Fitting a Nanobody to a BLUF Domain-Containing Protein: Worked Problems

How can a small protein hold a surface that is mostly greasy but also carries acid? The site considered here presents phenylalanine, valine, leucine and alanine from its helices, with aspartates among them, and beside them a loop containing tyrosine, serine, glycine and proline. Nonpolar side chains must be buried there without leaving charges unanswered. The target is a BLUF domain-containing protein from an unclassified Sphingomonas; BLUF domains are known as flavin-binding sensors of blue light. The binder is a nanobody, a single antibody domain that usually makes contact through three variable loops, CDR1, CDR2 and CDR3. Residues are numbered sequentially along each chain.

Target sequence: MIRSIFYVSVSTLVLPVEESRVHDIVDWSRRWNADVGVTGALMFTEKHFAQVIEGPLPAIAELMGKIRRDPRHTRIDVILDRSIRHRQFAGWTMAYSGPEDFIEAQLAPLAPDRPAADRAAAAHALIAVMQDLSGLGTV

Starting nanobody, the first reference: EVQLVESGGGLVQPGGSLRLSCAASGGIFSRDVLGWFRQAPGKEREFVAAISVRSRVIAYADSVKGRFTISADNSKNTAYLQMNSLKPEDTAVYYCAKIGLGRNSDWGQGTLVTVSS

Folding the sequences together gives this model.
Amino acid sequence: MIRSIFYVSVSTLVLPVEESRVHDIVDWSRRWNADVGVTGALMFTEKHFAQVIEGPLPAIAELMGKIRRDPRHTRIDVILDRSIRHRQFAGWTMAYSGPEDFIEAQLAPLAPDRPAADRAAAAHALIAVMQDLSGLGTV
Amino acid sequence: EVQLVESGGGLVQPGGSLRLSCAASGGIFSRDVLGWFRQAPGKEREFVAAISVRSRVIAYADSVKGRFTISADNSKNTAYLQMNSLKPEDTAVYYCAKIGLGRNSDWGQGTLVTVSS
């Protein structure tokens, strides 16, 4: 049984001064996620984080607790929370870190005031982009 | 290693059109996310448009929405930027790049677009 969660959040980091804090997130996440069997991808757009995580329910539950307490972001919005039969990612990595322009149009349909079906469809589309960017997804 | 070659730039009158091409080699084109960027004299390079070839996600900078169209042809390993209703402020060197982590590092040589009467 594989639990899959997709969330978006607002970064509290001030760039470029705190860019090393993003590297810290990636370094810790890569090690911890590998140890507990969590795969997925993280996207950072300088204003937002978006992440899909997938793995054993106990590991995902613990990781979401850490994510919700992390002061490097706020306003965490879980858009997909489901059980899946097959992983969408072969490992965990950062799929994107860069200017918001490319991703902003993909983030806008995820706004809380949008219909749930539209938000879910947008999240699935963004996961597909994350698979493409990460090179860890399967076709 | 992906290699990118831009073509299609030139001199055009305001209101005119140009089609830029970005031929990609050395990678799996159908899995690429390709972007167009531009740099006018004395300005920083800015994002123009991008396409994720497989998932077909497209993004445009606000300044070009409705005028520019990005597309991709898997059979030719080529992305295109159709630029319509060109304005003098569109004058720049246009670069194709593979989008990924950080600032893009794989750029083509660039192709100059000049919009002038």
């Amino acid at each position: 049984m594989i639990r899959s969660i997709f969330y978006v959040s607002v970064s509290t980091l001030v760039l470029p001064v705190e860019e090393s804090r993003v590297h810290d997130i990636v370094d810790w996440s890569r090690r911890w996620n590998a140890d507990v069997g969590v795969t997925g991808a993280l996207m950072f757009t300088e204003k937002h984080f978006a992440q899909v995580i997938e793995g054993p329910l106990p590991a995902i539950a613990e990781l979401m607790g850490k994510i919700r307490r992390d002061p490097r972001h706020t306003r965490i919005d879980v858009i997909l929370d489901r059980s899946i039969r097959h992983r969408q990612f072969a490992g965990w990595t950062m799929a994107y870190s860069g200017p918001e322009d490319f991703i902003e149009a993909q983030l806008a349909p995820l706004a809380p005031d949008r219909p749930a079906a539209d938000r879910a469809a947008a999240a699935h589309a963004l996961i597909a982009v994350m698979q493409d960017l990460s090179g860890l997804g399967t076709v | 290693e992906v290699q990118l070659v831009e073509s299609g730039g030139g001199l055009v009158q305001p209101g005119g059109s140009l089609r830029l091409s970005c031929a990609a080699s050395g990678g799996i084109f159908s899995r690429d996310v390709l972007g167009w960027f531009r740099q006018a004299p004395g300005k920083e390079r800015e994002f123009v448009a991008a396409i994720s070839v497989r998932s077909r996600v497209i993004a445009y900078a606000d300044s070009v929405k409705g005028r520019f169209t990005i597309s991709a042809d898997n059979s030719k390993n080529t992305a295109y930027l159709q630029m319509n209703s060109l304005k003098p402020e569109d004058t720049a060197v246009y670069y194709c790049a593979k989008i990924g982590l950080g600032r893009n590092s794989d750029w083509g040589q660039g192709t100059l677009v000049t919009v002038s009467s």

Structures and outcomes alike are computed by a prediction model, not measured, and may not reflect real binding. For the starting nanobody, the model does not settle on a placement, so its contacts cannot be read. A mutation predicted to improve binding is carried into the next reference; any other is dropped.

Problem 1: Ser52, in the binder's CDR2, is small and polar. Its contacts in the reference are unresolved. S52Y puts a large aromatic ring there. Would the S52Y variant be predicted to bind the target better or worse than the reference?

Solution 1: Worse than the reference, by prediction. Tyr52 has no dependable placement either, so contacts cannot explain the decline. The reference keeps Ser52.

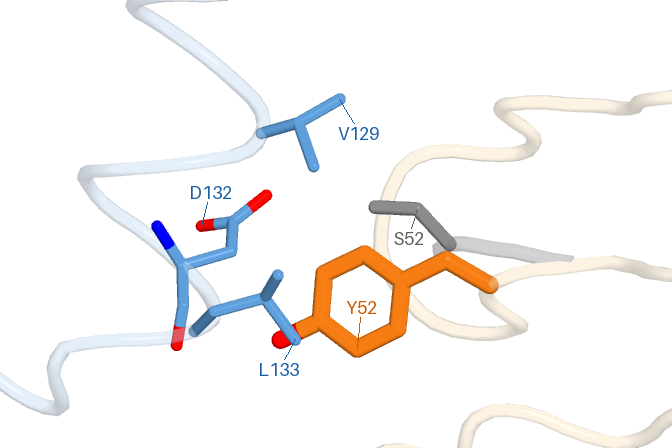
Close-up of S52Y, with the old side chain gray, the new one orange and target residues Val129, Asp132 and Leu133 blue. Only one of the repeated predictions is pictured each time, with dashes for its possible hydrogen bonds; the description keeps to bonds found in a majority of the models.

Problem 2: The same CDR2 serine, its partners still unknown, is now replaced by a branched, wholly nonpolar residue. Is S52I a predicted upgrade over the reference for binding?

Solution 2: No, it is a predicted downgrade. Ile52 also lacks a trustworthy pose. Loss of the polar hydroxyl may contribute, but no contact is available to test that idea. Ser52 stays.

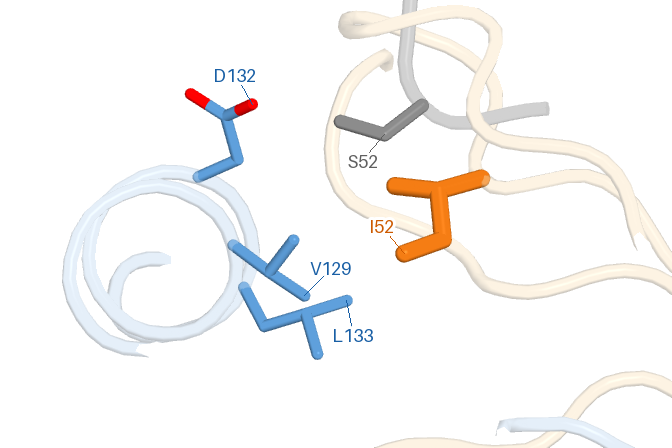
Close-up of S52I near target residues Val129, Asp132 and Leu133.

Problem 3: Arg103 lies in the binder's CDR3 and carries a positive charge; what it touches is not resolved. R103F exchanges that charge for an aromatic ring. When comparing with the reference, does the R103F version have improved predicted binding to the target?

Solution 3: No, predicted binding has declined. The position of Phe103 is uncertain too, so the structure offers no reason. Arg103 is retained.

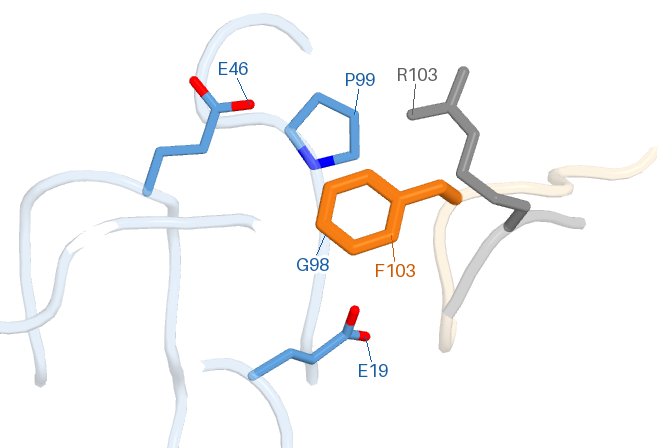
Close-up of R103F near target residues Glu19, Glu46, Gly98 and Pro99.

Problem 4: Two mutations come together. I58T makes a nonpolar CDR2 residue smaller and more polar, while R103K keeps the positive charge in CDR3. Neither original residue has readable contacts. Would the I58T + R103K variant be predicted to bind better or worse than the reference?

Solution 4: Worse than the reference, by prediction. Thr58 and Lys103 remain without a reliable placement, and the pair cannot be separated here. Both original residues stay.

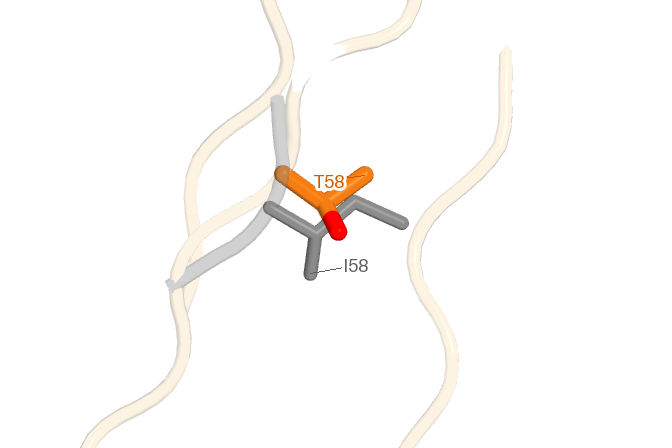
Close-up of I58T, where no target residue is close enough to be drawn.

Problem 5: R54T removes a positive charge from CDR2, and G100R adds one to CDR3, where glycine has no side chain. The reference shows no dependable contacts for either residue. Is R54T + G100R a predicted upgrade over the reference?

Solution 5: No, it is a predicted downgrade. The new residues' contacts are equally unclear, and the decline cannot be assigned to one mutation. Arg54 and Gly100 remain.

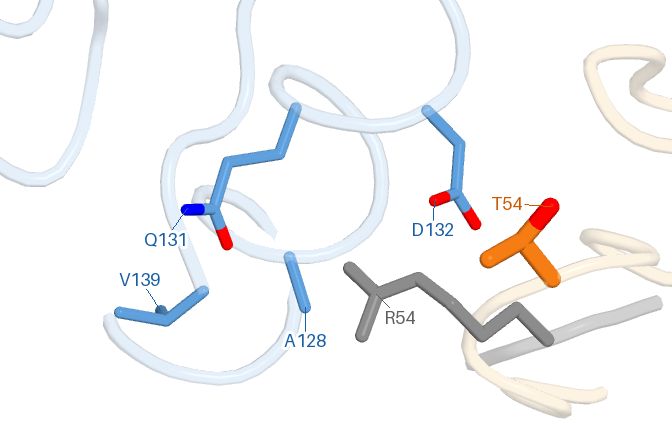
Close-up of R54T near target residues Ala128, Gln131, Asp132 and Val139.

Problem 6: V33N turns a nonpolar CDR1 residue into a polar one, and G100D places an acid in CDR3. The partners of Val33 and Gly100 are unresolved. Compared with the reference, does the V33N + G100D version have improved predicted binding?

Solution 6: No, predicted binding has declined. With no firm pose for Asn33 or Asp100, the contacts do not say which change matters. The reference is unchanged.

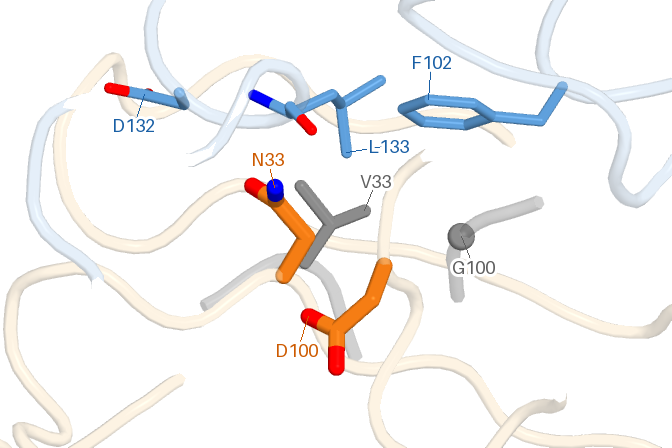
Close-up of V33N and G100D near target residues Phe102, Asp132 and Leu133.

Problem 7: Leu101 is a nonpolar CDR3 residue whose contacts are not yet readable. L101M substitutes another nonpolar side chain, longer and unbranched. Would the L101M variant be predicted to bind better or worse than the reference?

Solution 7: Neither; the two are predicted to be about the same. Met101 has no reliable contacts to compare, but its similar size and greasy character may explain the tie. Leu101 is kept.

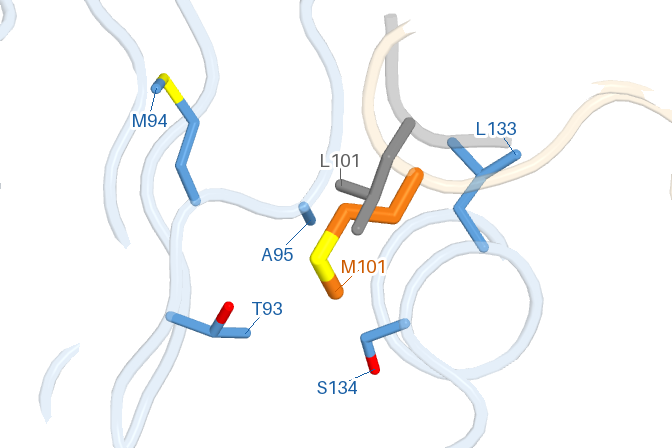
Close-up of L101M, with the old binder laid onto the new pose, near target residues Thr93, Met94, Ala95, Leu133 and Ser134.

Problem 8: G100D is now tested alone, leaving Val33 in place. Gly100 still has no resolved contacts in the reference. Is G100D a predicted upgrade for binding?

Solution 8: No, it is a predicted downgrade, so this mutation is enough to do harm without V33N. Asp100 lacks a clear pose. One inference is that a side chain here costs the loop glycine's flexibility, which would also fit the result with G100R.

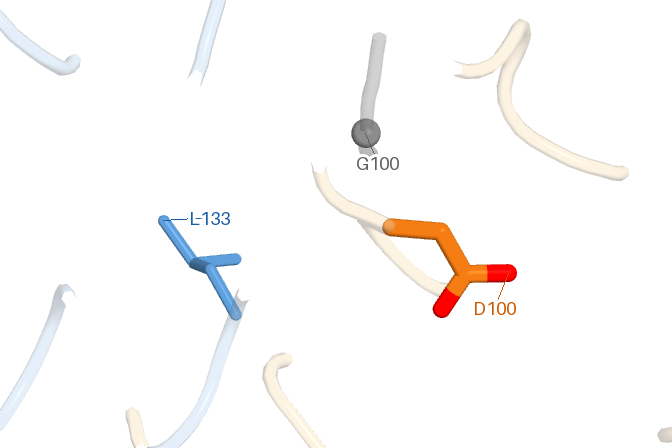
Close-up of G100D near target residue Leu133.

Problem 9: I58V trims a nonpolar CDR2 side chain slightly without making it polar. The contacts of Ile58 are unresolved. When comparing with the reference, does the I58V version have improved predicted binding?

Solution 9: No, predicted binding has declined. Val58 has no dependable placement. Isoleucine's extra bulk may be useful, an inference compatible with the earlier result for the smaller Thr58. Ile58 stays.

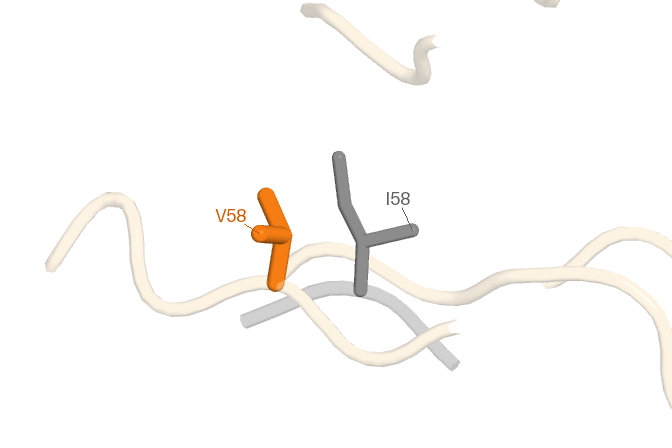
Close-up of I58V, where no target residue is close enough to be drawn.

Problem 10: Ile99, in CDR3, has no readable contacts. I99L retains the nonpolar character and size but moves the branch along the side chain. Would the I99L variant be predicted to bind better or worse than the reference?

Solution 10: Better than the reference, by prediction. The model now places Leu99 against the target's Tyr96 and Phe102. Leucine's shape may suit these aromatic neighbors, though the missing earlier pose prevents a direct comparison. I99L joins the reference.

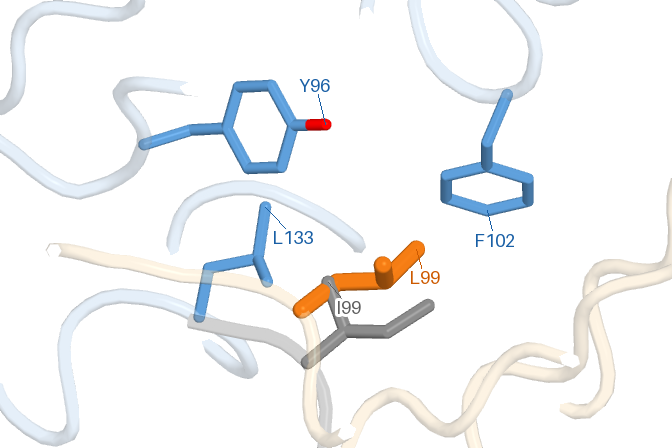
Close-up of I99L near target residues Tyr96, Phe102 and Leu133.

Problem 11: D32L replaces a CDR1 acid that has no steady target contact. S52H enlarges a CDR2 serine that hydrogen-bonds to the target's Asp132. Is D32L + S52H a predicted upgrade over the reference?

Solution 11: Yes, it is a predicted upgrade. Leu32 still has no steady contact, but His52 keeps the bond to Asp132 and packs against Ala128, Val129 and Asp132. Binder Arg31 also gains packing on Asp132, and the backbone of Ile58 gains a hydrogen bond to Gln106. Histidine's added surface, with polarity retained, may help, but the two mutations are not separated. Both are carried forward.

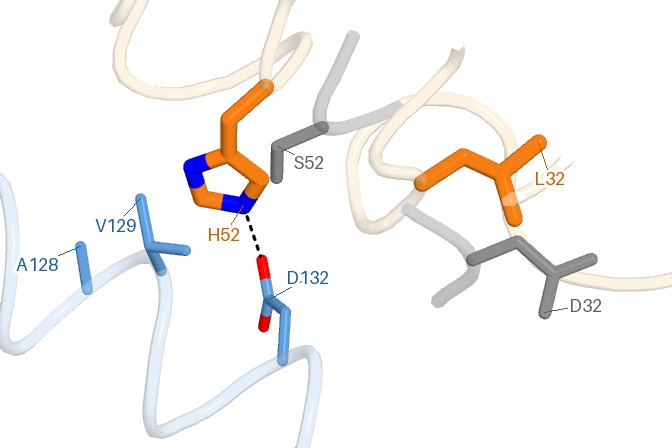
Close-up of S52H and D32L near target residues Ala128, Val129 and Asp132.

Problem 12: V33L and A59L both add nonpolar bulk. In the reference, CDR1 residue Val33 packs against the target's Phe102 and Leu133, and CDR2 residue Ala59 against Phe102. Does the V33L + A59L version have improved predicted binding compared with the reference?

Solution 12: No, predicted binding has declined. Leu33 keeps the same partners, and Leu59 adds Ala105 to Phe102, but binder Phe47 loses its packing on Asp101. The extra bulk may disturb the surrounding fit; which mutation is responsible is unknown. Val33 and Ala59 remain.

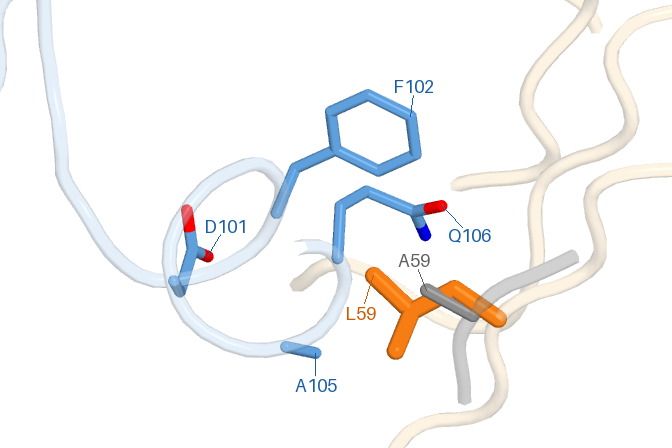
Close-up of A59L near target residues Asp101, Phe102, Ala105 and Gln106.

Problem 13: S55K and G102K add two positive charges. CDR2 residue Ser55 only grazes the target's Ala125 and Val129, and CDR3 residue Gly102 makes slight contact with Ser97. Would the S55K + G102K variant be predicted to bind better or worse than the reference?

Solution 13: Worse than the reference, by prediction. Lys55 packs against Ala128, Lys102 finds no steady partner, and the backbone bond from Ile58 to Gln106 disappears. A charged lysine may suit the nonpolar alanine and valine surface poorly, but the effects are not separated. Neither mutation is kept.

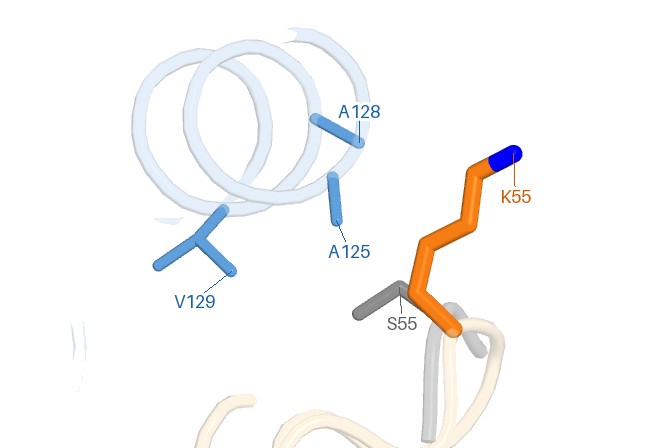
Close-up of S55K near target residues Ala125, Ala128 and Val129.

Problem 14: Ile28 lies in CDR1 and has no steady contact with the target. I28T makes it smaller and more polar. Is I28T a predicted upgrade over the reference?

Solution 14: Yes, it is a predicted upgrade. Thr28 also has no steady target contact, so the interface does not explain the gain. I28T enters the reference.

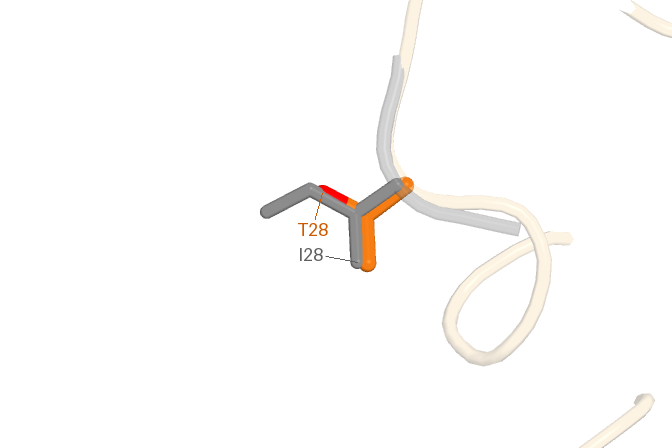
Close-up of I28T, where no target residue is close enough to be drawn.

Problem 15: Three mutations are combined: R31K in CDR1, V57L in CDR2 and N104R in CDR3. Arg31 packs on the target's Asp132 and forms a salt bridge with it, Val57 packs on Phe102 and Gln106, and Asn104 has no steady contact. Does the R31K + V57L + N104R version have improved predicted binding compared with the reference?

Solution 15: Yes, predicted binding has improved. Lys31 keeps the packing but not the salt bridge, Leu57 keeps both partners, and Arg104 remains without a steady contact. Elsewhere, binder Phe37 gains packing on Pro99, and Gly100 gains a backbone-to-backbone hydrogen bond with Ser97. Against this, Phe47 loses Phe102, His52 loses Ala128, and Arg54 loses a hydrogen bond to the backbone of Ala128. Leu57's larger nonpolar surface may help, but no single mutation can be credited. All three are carried forward.

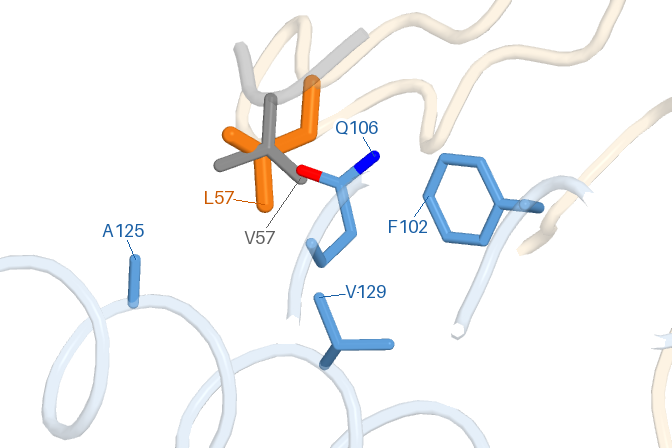
Close-up of V57L near target residues Phe102, Gln106, Ala125 and Val129.

The overall best design is this last reference, combining I99L, D32L + S52H, I28T and R31K + V57L + N104R. It is predicted to bind far better than the starting nanobody, with a confidently modelled interface.

Final nanobody: EVQLVESGGGLVQPGGSLRLSCAASGGTFSKLVLGWFRQAPGKEREFVAAIHVRSRLIAYADSVKGRFTISADNSKNTAYLQMNSLKPEDTAVYYCAKLGLGRRSDWGQGTLVTVSS

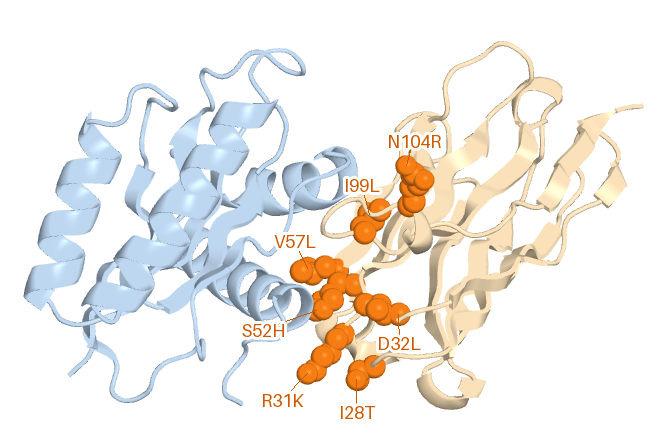
The whole final complex, with the target pale blue, the binder pale orange and the side chains that differ from the start shown as orange spheres.

What does this target want from a binder? The predictions favor a nonpolar center around the target's Phe102, where Val33, Ala50, His52, Leu57 and Ala59 meet. Compact residues at 33 and 59 look safer than leucines, although those were tried only together. Beside this center, Asp132 favors positive or polar partners: Lys31 packs on it, His52 hydrogen-bonds to it, and Arg54 forms a salt bridge. At 52, histidine is favored in company with D32L, whereas tyrosine and isoleucine fared worse in the earlier background.

In CDR3, the predictions favor glycine at 100, where the backbone meets Ser97, and a nonpolar residue at 101, where leucine packs on Met94 and Tyr96 and methionine scarcely changed the outcome. Leucine at 99 is favored too, though its early contacts are absent from the final interface. Keeping Ile58 and Arg103 is also the safer course. What to avoid is an acid at 100 and, more tentatively, lysines at 55 and 102. The gain from I28T is a reminder that a useful mutation need not touch the target.